Client: A tryptophan stands out on a helix at this site on TsgA13, a putative ABC transporter glucose-binding protein from Haloferax volcanii. What suits the surface around it?

The target: TGGDTGDTDDTEASETTASEGTTSGTTTGDVETTDGGGPSEGETVNAAWVYISEIGDLGWSWAHDQARQAVDEQYDWLETEYTEAVAPSDSERVFEQYAQGDVDVIFGTTFGYQDPMYAVAEDYPDTVFEHATGYRTRENMGRYMGRIYEPRYLAGQATGMVTENNTIGYVAAFPIPEVVRSINAMALGARSVNPEATFKVRWVNAWFDPPTAREAANALIDEGCDVIAQEQDSPAAVRAASDAGVWTSGYNAPMGQFGGENYLISPIWDWTEFYGPTLESLHEGSWEADAFWGGMETGVPMLDEWGPNVSQEVKDQVAATEEQILNDELDVWAGSAFEGESDEFLFQEMSSFVEGVEGEVPS

The starting nanobody: EVQLVESGGGLVQPGGSLRLSCAASGFTFRSYRMYWVRQAPGKGLEWVSEITTGGSLTKYADSVEGRFTISRDNAKNTLYLQMNSLRPEDTAVYYCAKGSTWYQWGSGTFDYRGQGTLVTVSS

Backbone model:
């Protein structure tokens, strides 16, 4: 998955309040026409999603498509379509095809779409573009991502409480700030309740490679890890841990069916909490390009349901910490080398592990 | 344990308004879709409204759309139903209900409901 929120020079629209608690009625009293393109107020909105993988992957693309299906059902004025399994090298053509047609807004759901989408957005100023995980914007191109490190910290606490070997394995994708941030947050969470917890990391060097992810999980188990966490766009590491009788935490999508009796909990996404308000703003004529960076307070990054054998003690600890995060009473990075760093730094610059994670981030 | 406690019901004249509340505990409220359902005298349960975990999407039965508004306050673990332009046929016991799965918008399934609060619309 992507997650590199860029440092952009376009910071005009911070502090725009999402329409929390909004009724289904219109909020159009003060709607202003934007320069960012999009449909006229009250017209049908035609929206297209472009996915890096197949929507049946039970990971990143699946999570986005669940939200597409939900908004498609919710809004009578919305027409949706999608193209799946679009490699970044093919994405410019796909974006152009949509922009040339009747599509009002195009959602590009992976980091590798950044430059292709940025280029197409210049040529089609009347079309709206939204890019998940990126750092570039235009007047007609917004970006969005969630602070998944918040539920990562919480899942981390659970791993720290259940480990008996004090050794937790993490099946990771790429050594980029997004992934390093997740590893570090999980380790900080675990060590907040278990100072003896350590993490061993294996890099798949892919977002989706089930055989390699399974092999990495098994290797970590052979090294003595009695909890397996993962950052992959498939459930393969979770399945491997389950087959071995080892506690496991997934990512992206609910993974209870794959983790079975050994399932702990997973950080997951609910993209309806972004897509709903965004599509309403397009329908109302009030959309503006923005840099959405939402935490658990937005409902976008969240936790899955607990596994069947997780103790009440673990659930209570995590719930108490979650309340602190939601009330801005806990800084995930407190006491670490990253305490006090800006959101921009955390997003773009984190390239080293916190205490408790073995080894160094590969260059 | 899951607990859902409804309040705010009462007697109201046609055309009037009521605001129902539902206090939730025993589960991570913000992680679940929530519903209002109702049961009129002598009838089965009728689905009334549904809201997503963060409140971004809402859905209503045809009979109440435009008159009722579902909302939630995740910081207070509370679900609300604002009922306006009430009609005698809205008379029912109203129940707050917790969805059964995280990501099944539109399924209509729930696994717990509260004790209910009676709303009577009569002149």
């Amino acid at each position: 998955t992507g997650g590199d929120t860029g440092d952009t020079d376009d910071t005009e629209a911070s502090e725009t309040t999402a329409s929390e608690g909004t009724t289904s009625g219109t909020t159009t009293g003060d709607v202003e026409t934007t320069d960012g393109g999009g449909p006229s107020e009250g017209e049908t909105v035609n929206a297209a999603w472009v996915y890096i993988s197949e929507i049946g992957d039970l990971g990143w693309s699946w999570a986005h498509d669940q939200a597409r299906q939900a908004v498609d059902e919710q809004y009578d004025w919305l027409e949706t379509e999608y193209t799946e399994a679009v490699a970044p090298s093919d994405s410019e053509r796909v974006f152009e095809q949509y922009a040339q047609g009747d599509v009002d807004v195009i959602f590009g759901t992976t980091f590798g779409y950044q430059d292709p989408m940025y280029a197409v957005a210049e040529d089609y100023p009347d079309t709206v573009f939204e890019h998940a995980t990126g750092y570039r914007t235009r007047e007609n191109m917004g970006r969005y991502m969630g602070r998944i490190y918040e539920p990562r910290y919480l899942a981390g606490q659970a791993t720290g409480m259940v480990t008996e070997n004090n050794t937790i394995g993490y099946v990771a994708a790429f050594p980029i700030p997004e992934v390093v941030r997740s590893i570090n947050a999980m380790a900080l969470g675990a060590r907040s309740v278990n100072p003896e917890a350590t993490f061993k990391v294996r890099w798949v060097n892919a977002w989706f490679d089930p055989p390699t992810a399974r092999e990495a999980a098994n290797a970590l188990i052979d090294e003595g890890c009695d909890v397996i966490a993962q950052e992959q766009d498939s459930p393969a590491a979770v399945r491997a841990a389950s087959d071995a009788g080892v506690w496991t935490s997934g990512y992206n999508a609910p993974m209870g069916q794959f983790g079975g009796e050994n399932y702990l909990i997973s950080p997951i996404w609910d993209w309806t909490e972004f897509y709903g308000p965004t599509l309403e703003s397009l329908h109302e004529g009030s959309w503006e390009a923005d840099a959405f960076w939402g935490g658990m307070e937005t409902g976008v990054p969240m936790l899955d349901e607990w596994g069947p054998n997780v103790s009440q003690e673990v659930k209570d600890q995590v719930a108490a910490t979650e309340e602190q995060i939601l009330n801005d009473e806990l800084d995930v990075w407190a006491g670490s080398a990253f305490e006090g760093e800006s959101d921009e730094f955390l997003f773009q610059e984190m390239s080293s592990f916190v205490e408790g994670v073995e080894g160094e981030v590969p260059s | 344990e899951v607990q859902l406690v409804e309040s705010g019901g009462g007697l109201v004249q046609p055309g009037g308004s009521l605001r129902l509340s539902c206090a939730a505990s025993g589960f991570t409220f913000r992680s679940y879709r929530m519903y209002w359902v109702r049961q009129a005298p002598g009838k089965g349960l009728e689905w009334v409204s549904e809201i997503t975990t963060g409140g971004s999407l809402t859905k209503y039965a045809d009979s109440v759309e435009g008159r009722f508004t579902i909302s939630r306050d995740n910081a207070k673990n509370t679900l609300y139903l604002q009922m306006n332009s009430l009609r005698p046929e809205d008379t029912a016991v109203y129940y707050c209900a917790k969805g059964s799965t995280w990501y099944q918008w539109g399924s209509g399934t729930f696994d717990y409901r509260g004790q209910g609060t009676l709303v009577t619309v009569s002149s």

Consultant: That is target W62. Every structure and every verdict on binding here is computed rather than measured. Nanobody numbering is sequential, and mutations are always in the binder.

Client: The first round is T53→R + K59→H, both in CDR2. What happens?

Consultant: The start has no reliable pose, so neither old residue has contacts to describe. Predicted affinity stays just as poor. The variant also fails to settle, and the start remains the running best.

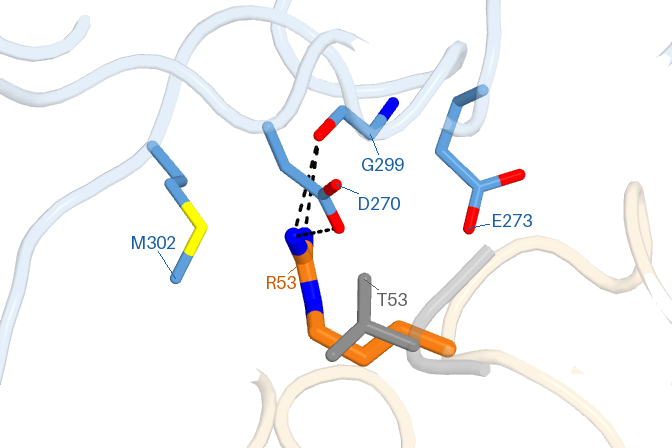
T53→R near target D270, E273, G299 and M302, with the old side chain gray, the new one orange and target residues blue. These views use one predicted model apiece and draw its polar contacts as dashes; the discussion ignores those that don't recur across predictions.

Client: What about T52→S + S100→K, in CDR2 and CDR3 of that unsettled start?

Consultant: The modelled interaction gets far stronger, making this the running best. A pose emerges in which S52 hydrogen-bonds to target E273 and K100 grazes target E305. A smaller hydroxyl residue and a positive charge may suit this acidic surface, but neither is tested alone.

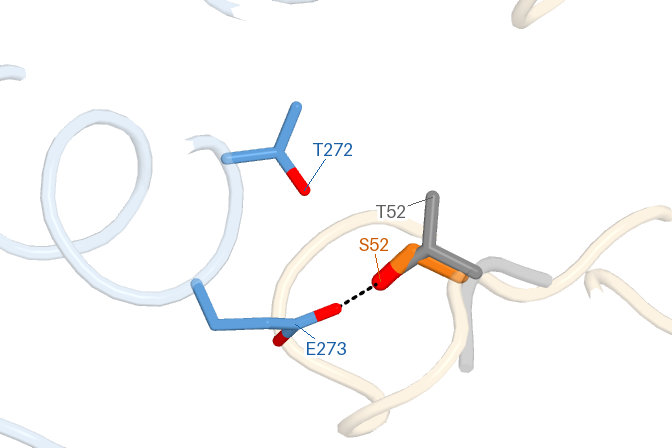
T52→S beside target T272 and E273.

Client: Next is Y32→R + W102→N + Y103→F. What do those aromatics touch?

Consultant: Y32, in CDR1, rests against target E305 and hydrogen-bonds to it. In CDR3, W102 and Y103 lie on target W62 and Q66, with W102 also reaching I268, D270 and M302. Predicted affinity falls, so the mutations are dropped. In a shifted pose, R32 forms a salt bridge with target E305, N102 makes only glancing contact, and F103 takes over much of the tryptophan's patch. Losing that large ring plausibly costs more than the rearrangement recovers.

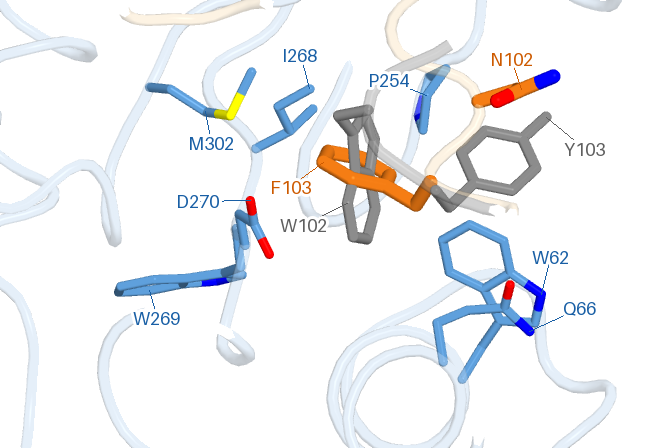
W102→N + Y103→F among target W62, Q66, I268, D270 and M302.

Client: And Y32→K + K59→N + K98→Y?

Consultant: Y32 bonds to target E305, which K98 in CDR3 only brushes, and K59 forms a salt bridge with target E73. The modelled interaction gets far weaker, and the running best stands. No dependable pose survives. Giving up those polar contacts may be responsible, though the bulky tyrosine could also disturb CDR3.

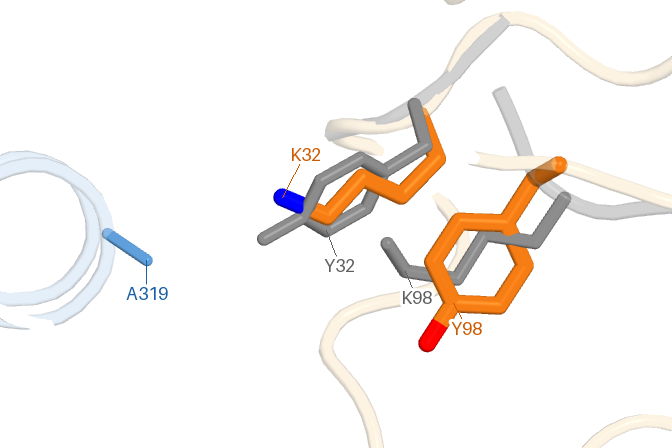
Y32→K + K98→Y near target A319, with the old binder laid onto the new pose.

Client: How does T28→I + R30→K + K98→R fare?

Consultant: In CDR1, T28 skims target E322, while R30 pairs with that glutamate and leans on target L326. K98 lightly touches target E305. Predicted affinity is about unchanged, so nothing is kept. The pose shifts, and I28 lies against target E305 and W306, its backbone bonding to E305. K30 keeps the salt bridge but loses L326, and R98 remains marginal. Gains and losses may cancel.

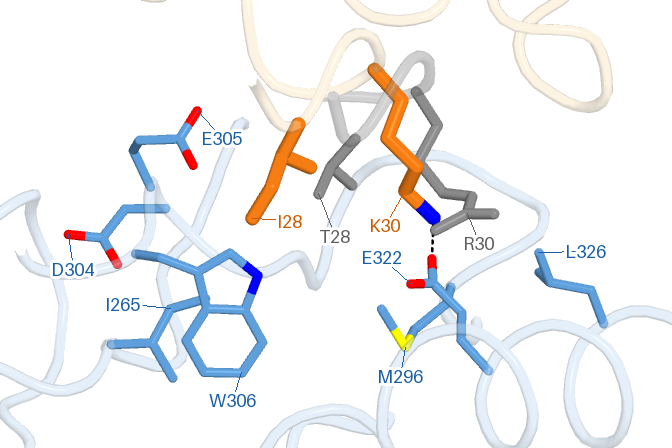
T28→I + R30→K with target E305, W306, E322 and L326.

Client: What comes of T28→I + S31→T + T109→D?

Consultant: T28 is barely against target E322, S31 in CDR1 bonds to the backbone of target L303, and T109 in CDR3 has no lasting contact. Predicted affinity rises sharply, and this becomes the running best. The pose shifts, I28 again meets target E305 and W306, and T31 keeps the L303 bond. D109 finds no steady partner. Isoleucine packing may pay off with R30 retained, or D109 may act indirectly; the credit cannot be divided.

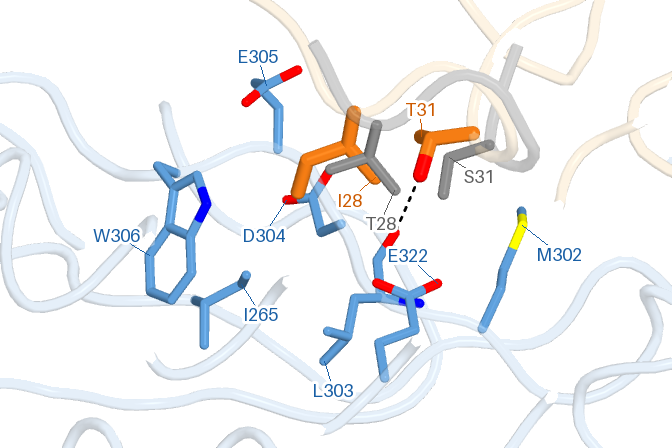
T28→I + S31→T near target L303, E305, W306 and E322.

Client: Then T31→S + Q104→T + Y112→S?

Consultant: T31 bonds to target L303, while CDR3 residues Q104 and Y112 lack steady contacts. The modelled interaction gets weaker, so the set is discarded. S31 preserves the bond, and T104 and S112 remain unengaged. Binder W105 loses its packing on target Q74, though contacts appear elsewhere. An indirect effect on CDR3 is possible.

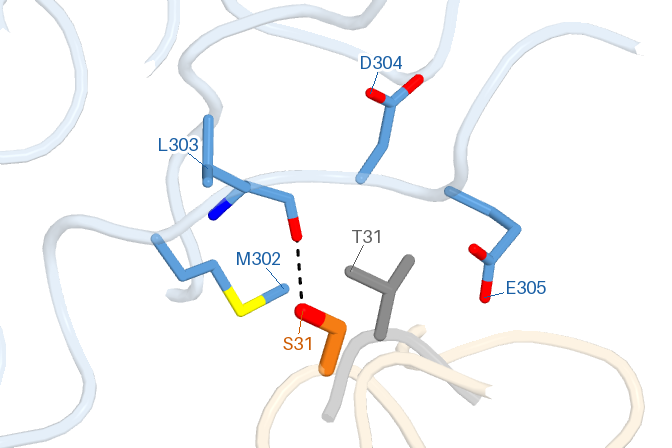
T31→S beside target M302, L303, D304 and E305.

Client: Suppose it is T31→S + S52→N + Y112→S instead?

Consultant: T31 and Y112 start as before, and S52 bonds to target E273. Predicted affinity holds roughly level, leaving the running best in place. N52 bonds to target T272 as well as E273, but binder T53 loses its backbone bond to E273, and binder L57 leaves target A70. The longer side chain seems to trade contacts with its neighbors.

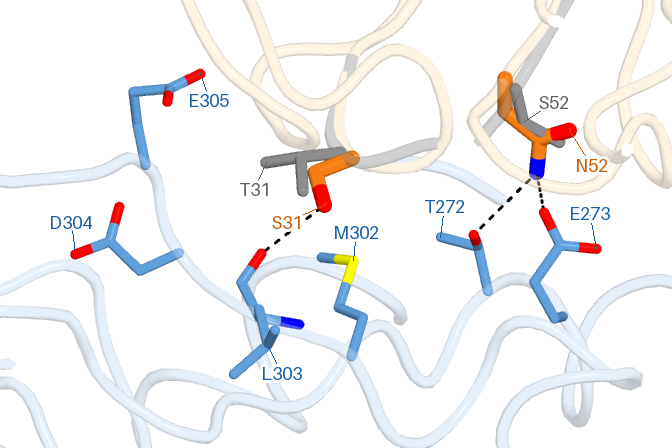
T31→S + S52→N with target T272, E273 and L303.

Client: What does T31→S + Q104→L do?

Consultant: Again T31 holds the backbone of target L303, and Q104 has no regular partner. The modelled interaction gets slightly stronger, and both mutations join the running best. S31 makes the same bond and L104 has no steady contact, so the contacts leave this small gain unexplained.

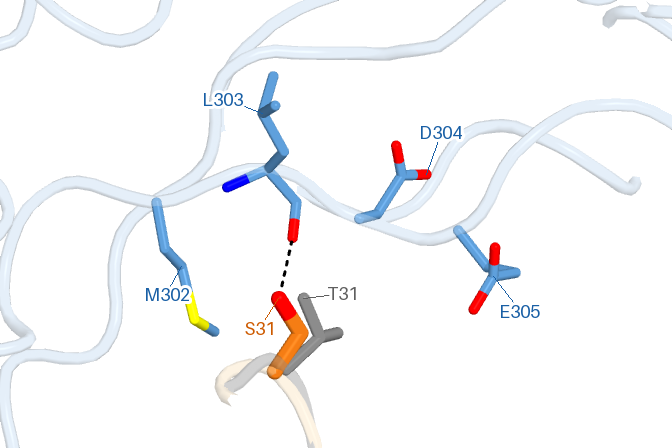
T31→S against the target stretch from M302 to E305.

Client: How about W102→Y alone?

Consultant: W102 sits against target W62, Q66, D270 and M302. There is little change in predicted affinity, and tryptophan stays. Y102 gives up Q66 but adds target P254, I268 and W269, bonding to the W269 backbone. This patch apparently accepts either large aromatic.

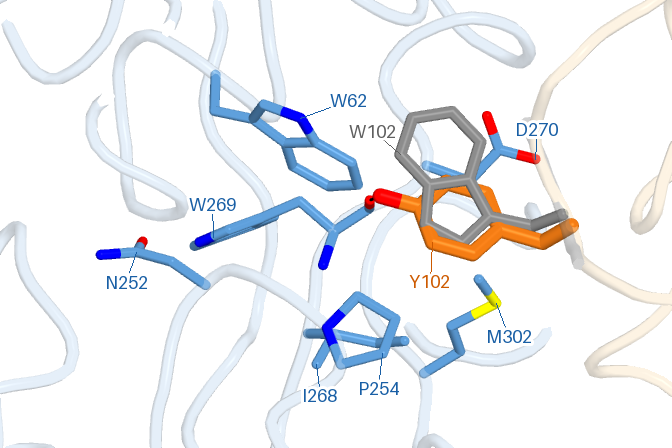
W102→Y among target W62, P254, I268, W269, D270 and M302.

Client: And K100→Y + L104→Q + Y112→S, all in CDR3?

Consultant: None of the old residues touches the target consistently in the current pose. Predicted affinity falls, and the running best is unchanged. The replacements make no steady contact either. Removing a positive charge near an acidic target might matter, but that is conjecture.

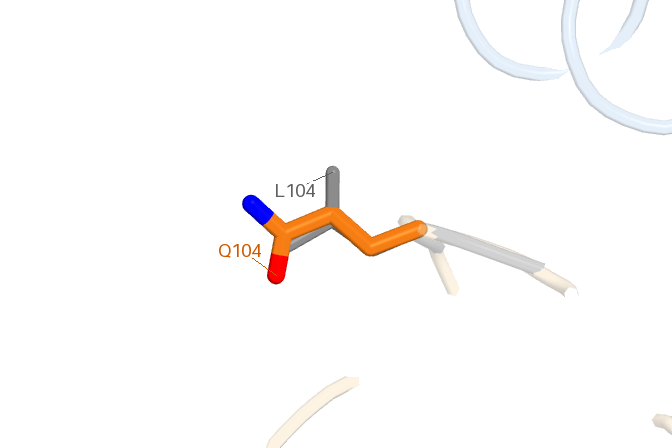
L104→Q, with no target residue close enough to be drawn.

Client: Back in CDR2, what about S56→N?

Consultant: S56 bonds to target E273 through both backbone and side chain, and nestles against E273 and P277. With asparagine the modelled interaction gets weaker, so serine stays. N56 keeps those contacts and adds a bond to the E273 backbone, yet binder L57 loses target Y75. The larger residue may nudge the loop out of its best fit, despite new contacts elsewhere.

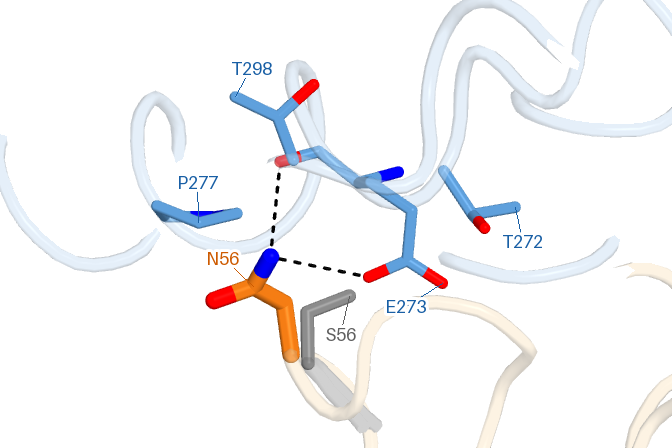
S56→N beside target T272, E273, P277 and T298.

Client: What follows from G99→S + L104→Q + Y112→S?

Consultant: These CDR3 residues have no persistent hold on the target. Predicted affinity falls slightly, and the mutations are left behind. Q104 now grazes target Q66 and binder W102 gains target I268, neither of which explains the dip.

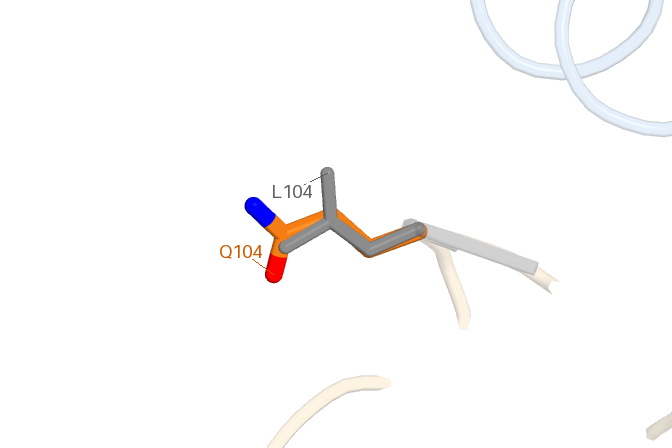
L104→Q, without any target residue in drawing range.

Client: And T101→V + L104→Q + Y112→S?

Consultant: T101, also in CDR3, lacks steady target contact, like the other two. Here the modelled interaction gets far weaker, and nothing carries forward. The new residues stay unengaged, but binder I28 loses target E305 and binder R30 loses target L326. The previous round shares L104→Q + Y112→S and suffers much less, which casts suspicion on valine. Perhaps the threonine hydroxyl supports the loop's shape.

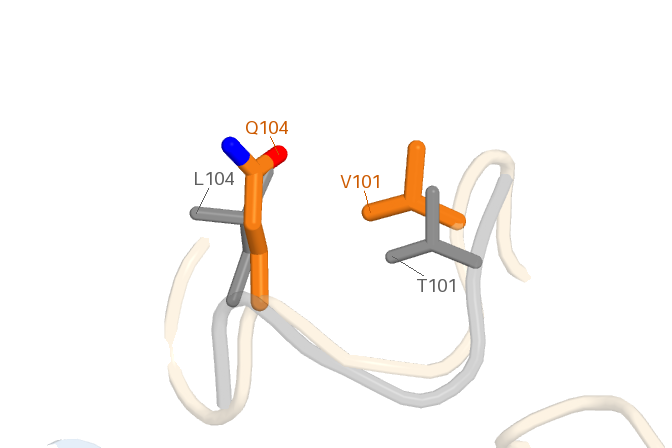
T101→V + L104→Q, with no target residue near enough to show.

Client: Which design is best overall?

Consultant: The one from round nine, whose predicted affinity is far above the start's and whose modelled interface is confident. It carries T28→I + T52→S + S100→K + Q104→L + T109→D, with position 31 back to serine.

Its sequence: EVQLVESGGGLVQPGGSLRLSCAASGFIFRSYRMYWVRQAPGKGLEWVSEISTGGSLTKYADSVEGRFTISRDNAKNTLYLQMNSLRPEDTAVYYCAKGKTWYLWGSGDFDYRGQGTLVTVSS

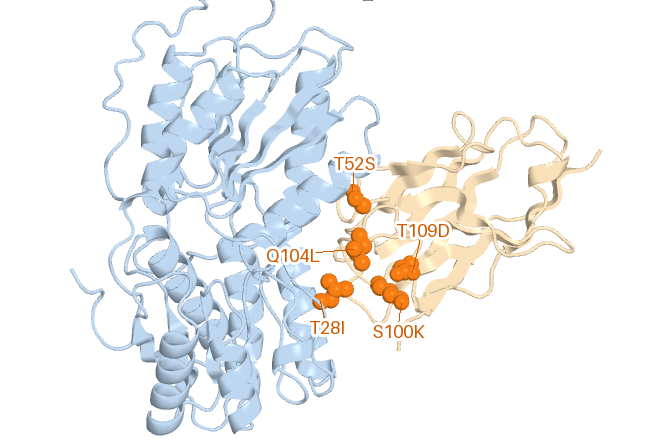
The whole final complex, with the target pale blue, the binder pale orange and side chains that differ from the start as orange spheres.

Client: So what does this target want from a binder?

Consultant: The predictions favor small CDR2 residues, S52, T53, G54 and S56, surrounding target E273 with hydroxyl and backbone hydrogen bonds. Nearby, binder L57 and W105 cover target A70 and Q74, and binder K59 pairs with target E73. The patch around target W62 suits aromatics at binder 102 and 103, with tryptophan or tyrosine at 102.

In CDR1, the favored arrangement has hydrophobic I28 against target E305 and W306, positive R30 at target E322, serine or threonine at 31 for the target L303 backbone, and Y32 bonding to target E305.

The predictions argue against asparagine at binder 56. Less certainly, because these mutations come in groups, they discourage stripping the aromatics at 32 and 102, removing the lysines at 59 and 100, or putting valine at 101. Y112→S never features in an improvement. Even CDR3 residues with no steady target contact deserve care.